# Nanobody substitutions at the PXO1-73 interface

The target is PXO1-73.

Target sequence: MLLLQMILNILLGDPHERQFEIRENIQLLSEQRAFNDLIERYGRSFLLNFRIRRFIGKHDARSLIHNPAKLQHFCEELECMIRKRRFFI

Starting nanobody, numbered sequentially along the chain: QVQLVESGGALVQPGGSLRLSCAASGFTFSDNDYRWYRQAPGKEREWVAGIYSGKGYTKYEDSVKGRFTISRDDARNTVYLQMNSLKPEDTAVYYCAKSDWLNGVLPKTYWGQGTQVTVSS

Every structure and binding outcome here is predicted, not measured.

## CDR2 and the target helix around His16

Trial 1. If you make G54K in this binder, predicted binding to the target goes down. Binder Gly54 has no steady partner on the target, and the lysine variant cannot be placed with confidence. The contacts do not explain the loss, though the CDR2 turn may rely on glycine's backbone freedom.

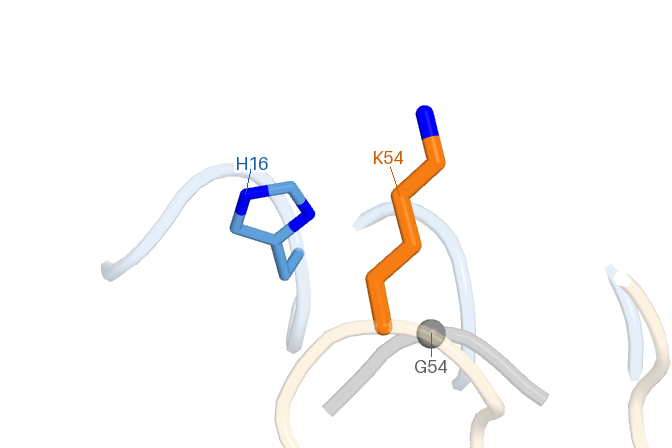
G54K is shown near target His16, with the old residue in gray, the new one in orange and the target in blue. Dashes in these pictures mark polar contacts in a single prediction; the text counts only contacts that most of the models share.

Trial 2. Under Y57H, modelled binding is far worse. Binder Tyr57 hydrogen-bonds to target Asp14 and lies against Glu17 and Phe20, whereas the histidine variant finds no reliable binding position. The smaller ring probably cannot provide both the reach and the packing surface of tyrosine.

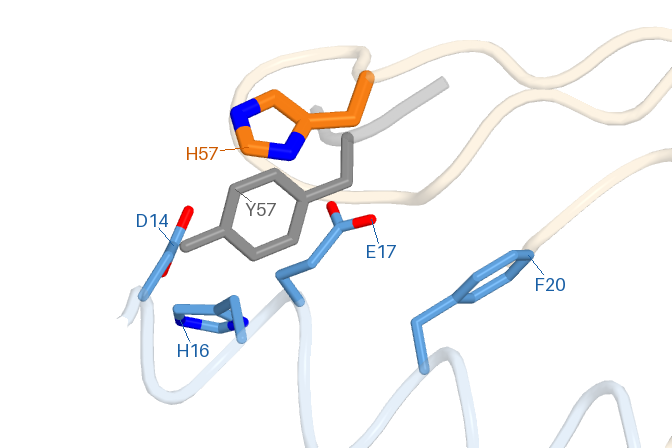
Y57H is shown with target Asp14, His16, Glu17 and Phe20.

## CDR3 near target Arg44 and Arg23

Trial 3. Following N103D, the target is expected to be bound about as well as by the template, the best design so far. Binder Asn103 only grazes target Arg44, while aspartate forms a salt bridge with it. Elsewhere, binder Trp101 gains contact with target Gln27, but binder Leu106 loses target Leu47. These changes may offset one another, and the starting design remains the template.

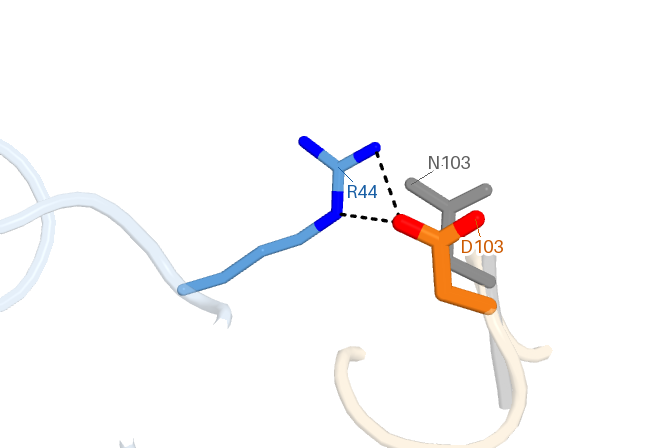
N103D is shown beside target Arg44.

Trial 4. When L102Y is applied, binding is predicted to weaken. Binder Leu102 makes no consistent target contact in this template, and the variant's placement is uncertain. No lost contact accounts for the result, but a rigid aromatic ring may fit this part of CDR3 poorly.

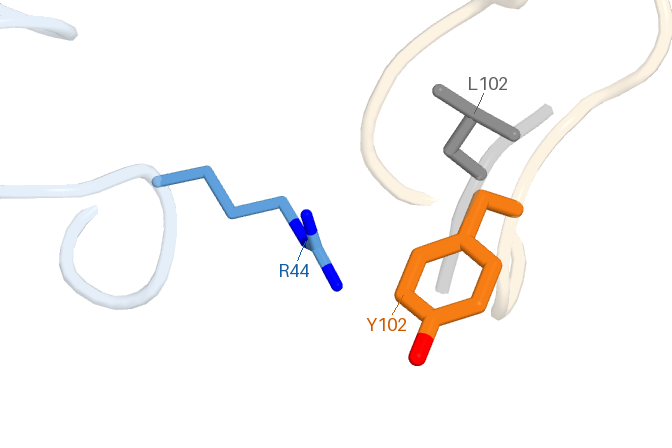
L102Y is shown beside target Arg44.

Trial 5. With W101Y, the binder ranks far below the template in predicted binding. Binder Trp101 rests against target Arg23 and Ile26, and the tyrosine variant yields no dependable complex. The broad indole ring seems to cover the arginine and its nonpolar neighbour in a way that a single ring cannot.

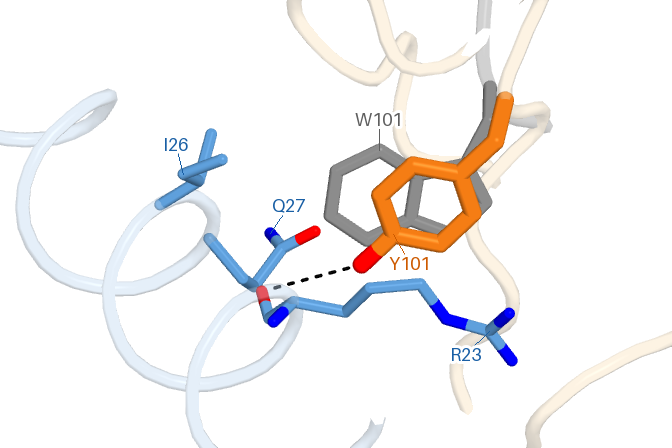
W101Y is shown with target Arg23, Ile26 and Gln27.

## Target Glu24 and Glu21

Trial 6. If you make R35H, computed binding goes down. Binder Arg35, in CDR1, forms a salt bridge with target Glu24 and lies along Gln27. The variant has no well-defined binding position. Histidine is shorter and mostly neutral, so it probably cannot maintain the charge pair.

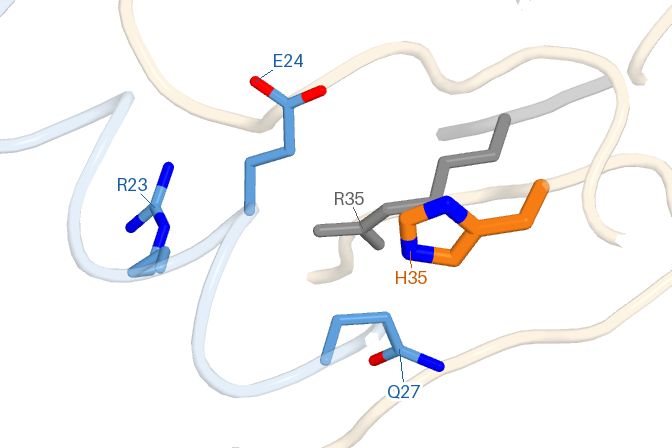
R35H is shown with target Arg23, Glu24 and Gln27.

Trial 7. Under K59G, predicted binding is worse. Binder Lys59, in CDR2, runs alongside target Phe20 and Glu21 and pairs its charge with the glutamate. The variant cannot be placed reliably. Glycine removes both the hydrocarbon chain and the charge, so either loss could be responsible.

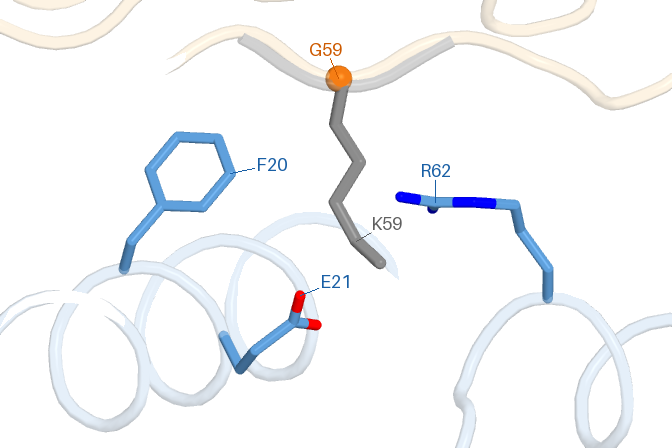
K59G is shown with target Phe20, Glu21 and Arg62, with the variant laid onto the earlier design's pose.

## CDR3 and target Arg44, Leu47 and Leu48

Trial 8. Following V105T, the target is expected to be bound better than by the template. Threonine has much the same branched shape as valine and keeps its contacts with target Arg44, Leu47 and Leu48. The additions lie elsewhere: the backbone of binder Gly104 hydrogen-bonds to target Arg53, binder Lys59 meets target Arg62, and binder Trp101 meets target Gln27. This suggests a small adjustment in how the binder sits. The V105T variant becomes the template.

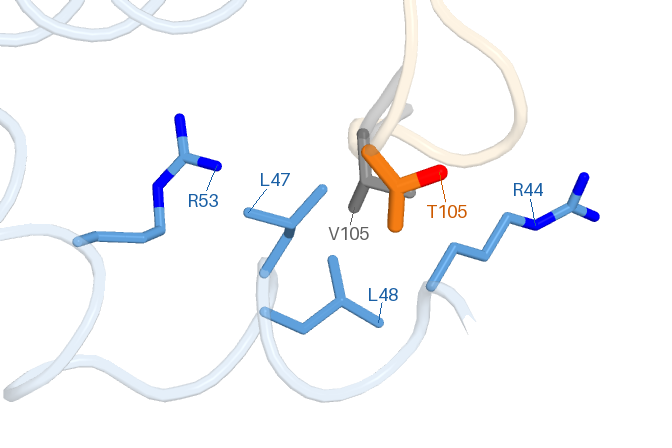
V105T is shown with target Arg44, Leu47, Leu48 and Arg53.

Trial 9. When T105D is applied, modelled binding weakens sharply. Binder Thr105 nestles against target Arg44, Leu47 and Leu48, while the aspartate variant gives no trustworthy arrangement. Despite the nearby arginine, burying a negative charge beside the leucines is probably costly.

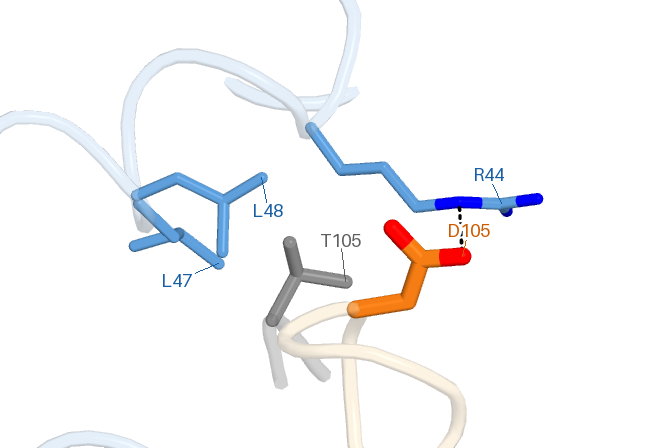
T105D is shown with target Arg44, Leu47 and Leu48.

Trial 10. With L102W, the binder is predicted to rank below the template. Binder Leu102 now leans against target Arg44, and the tryptophan variant's position is unresolved. Together with L102Y, this suggests that large aromatic side chains suit the site less well than leucine.

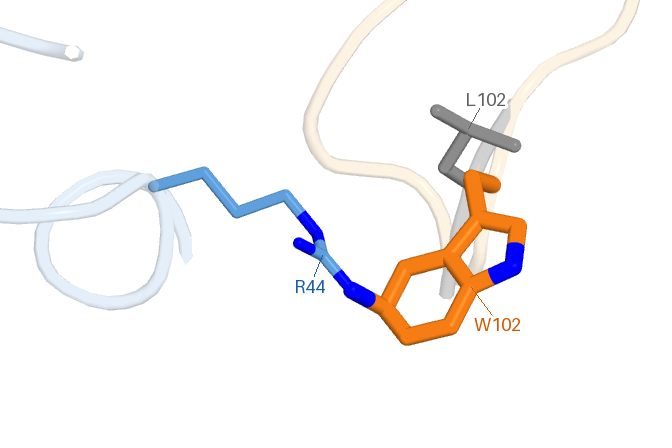
L102W is shown beside target Arg44.

## CDR1 and target Arg23

Trial 11. If you make D33Y, predicted binding drops steeply. Binder Asp33 forms a salt bridge with target Arg23, and no convincing complex emerges with tyrosine. The substitution removes the complementary charge and adds bulk, and both may contribute.

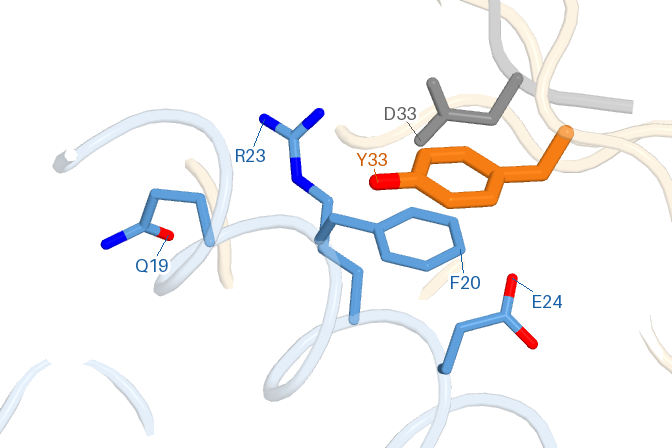
D33Y is shown with target Gln19, Phe20, Arg23 and Glu24.

## The CDR3 tip

Trial 12. Under G104F, computed binding is worse. The hydrogen bond from binder position 104 to target Arg53 survives, since it uses the backbone, but binder Lys59 loses contact with target Arg62. The added ring gains no steady partner and may shift the binder slightly.

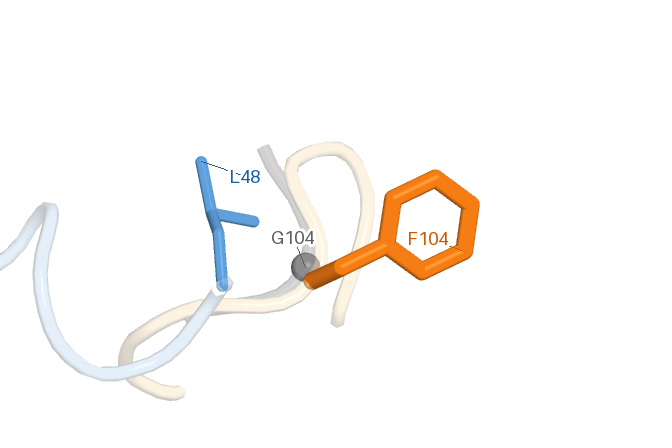
G104F is shown near target Leu48.

Trial 13. Following N103D, now combined with Thr105, the target is expected to be bound better than by the template. As in trial 3, a glancing asparagine contact gives way to a salt bridge with target Arg44. This time there is no accompanying loss of contact between binder Leu106 and target Leu47, which may explain the difference. The value of a charge pair appears to depend on the surrounding loop. The template becomes N103D/V105T.

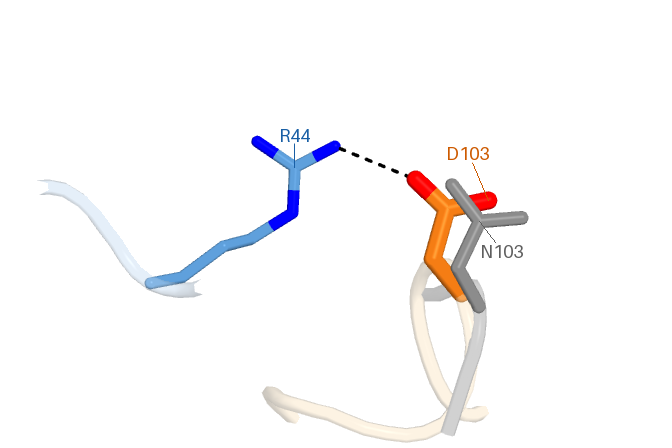
N103D is shown with target Arg44.

## CDR2 and target Phe20

Trial 14. When Y52S is applied, predicted binding strengthens greatly. Binder Tyr52 contacts target His16, Phe20 and Arg23, whereas serine keeps only Phe20. Binder Lys55 trades its contact with target His16 for a salt bridge with Asp14, and binder Lys59 loses contact with target Phe20. The tyrosine may crowd this surface, so that removing its ring lets CDR2 settle better despite the lost packing. Y52S joins the template.

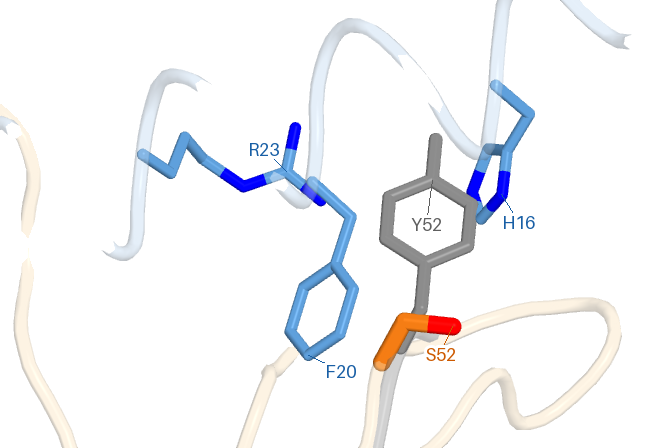
Y52S is shown with target His16, Phe20 and Arg23.

Trial 15. With I51V, the binder ranks alongside the template in predicted binding. Both isoleucine and valine merely brush target Phe20, consistent with a small role at the interface. Binder Lys59 regains contact with that phenylalanine without clear benefit, and the template keeps Ile51.

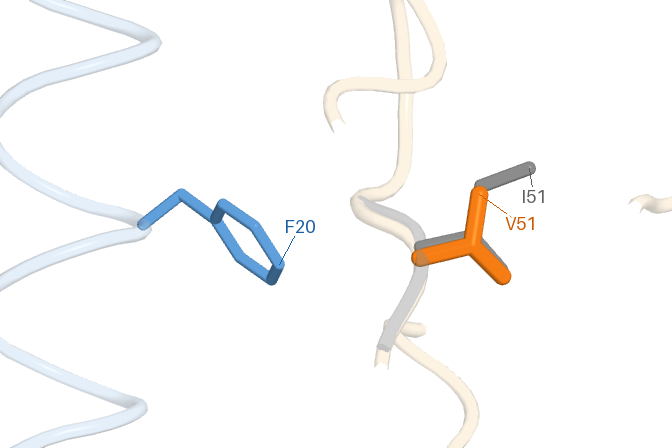
I51V is shown near target Phe20.

## CDR1 and target Glu24 and Gln27

Trial 16. If you make R35S, modelled binding falls a long way. In this template, binder Arg35 lies against target Glu24 and Gln27, forming a salt bridge with the first and a hydrogen bond with the second. The variant adopts a different pose, with Ser35 only skimming target Phe88 and Ile89. As R35H also suggests, arginine's reach and charge probably help hold the binder in place.

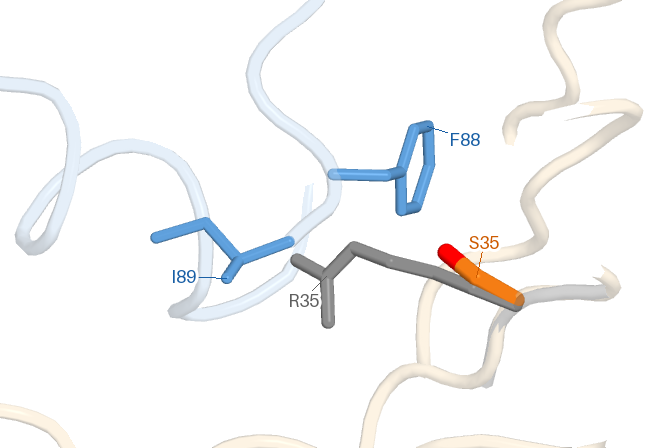
R35S is shown with target Phe88 and Ile89, with the old binder laid onto the new pose.

## CDR3 and CDR2 side chains

Trial 17. Under T105E, predicted binding is far worse. Binder Thr105 here hydrogen-bonds to target Arg44 as well as fitting against Arg44, Leu47 and Leu48. Glutamate retains only the packing against the arginine, and renewed contact between binder Lys59 and target Phe20 does not compensate. Both acidic substitutions point to a site that prefers a compact, uncharged residue.

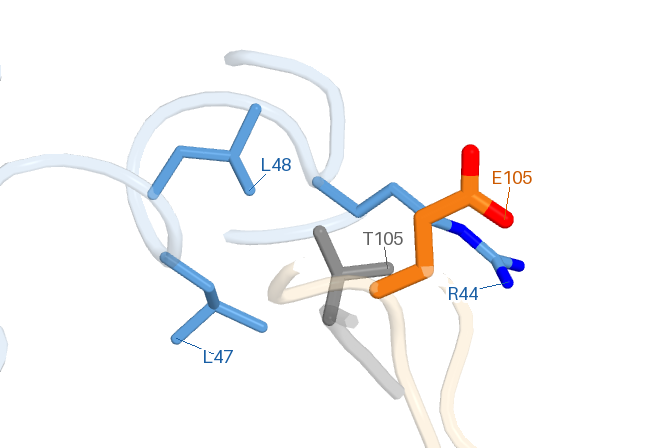
T105E is shown with target Arg44, Leu47 and Leu48.

Trial 18. Following S53T, the target is expected to be bound about as well as by the template. Binder Ser53 has no stable target contact, and threonine only just reaches target Arg23. The extra methyl group seems tolerated but adds little, so the template keeps serine.

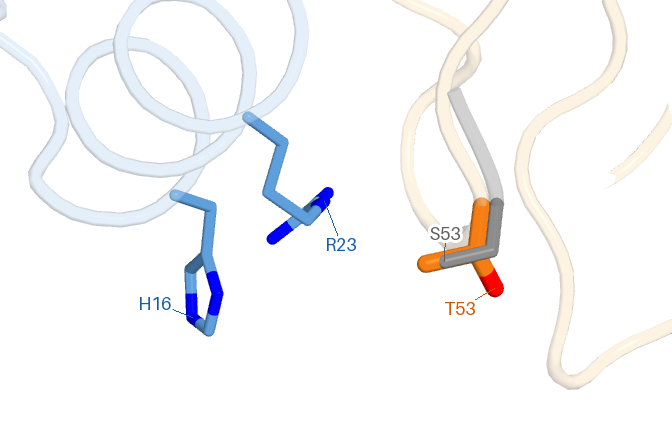
S53T is shown with target His16 and Arg23.

## The whole interface

The best design overall carries Y52S/N103D/V105T. It is predicted to bind far better than the start, and its interface is modelled with confidence.

Final sequence: QVQLVESGGALVQPGGSLRLSCAASGFTFSDNDYRWYRQAPGKEREWVAGISSGKGYTKYEDSVKGRFTISRDDARNTVYLQMNSLKPEDTAVYYCAKSDWLDGTLPKTYWGQGTQVTVSS

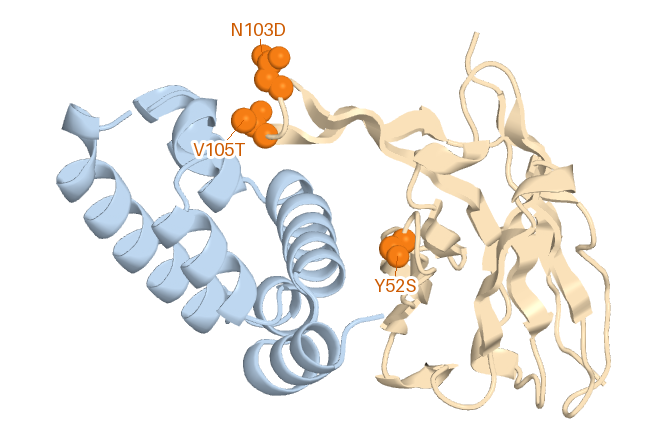
The final complex is shown with the target in pale blue, the binder in pale orange and the side chains that differ from the start as orange spheres.

Along the target helix that includes Phe20 through Gln27, the predictions favor matched charges: binder Asp33 with target Arg23, binder Arg35 with target Glu24, and binder Lys59 with target Glu21. They also favor two large binder aromatics, Tyr57 against target Asp14 and Phe20, and Trp101 against target Arg23 and Ile26. At binder position 52, a small serine is preferred to tyrosine and comes with a salt bridge from binder Lys55 to target Asp14.

Around target Arg44, Leu47 and Leu48, the predictions favor leucine at binder position 102, glycine at 104 and a compact, neutral threonine at 105, with aspartate at 103 helping once that threonine is present. They disfavor acids at 105, aromatic bulk at 33, 102 or 104, smaller rings at 57 or 101, lysine at 54, and loss of the long basic side chains at 35 or 59. The conservative substitutions tried at binder positions 51 and 53 make little predicted difference.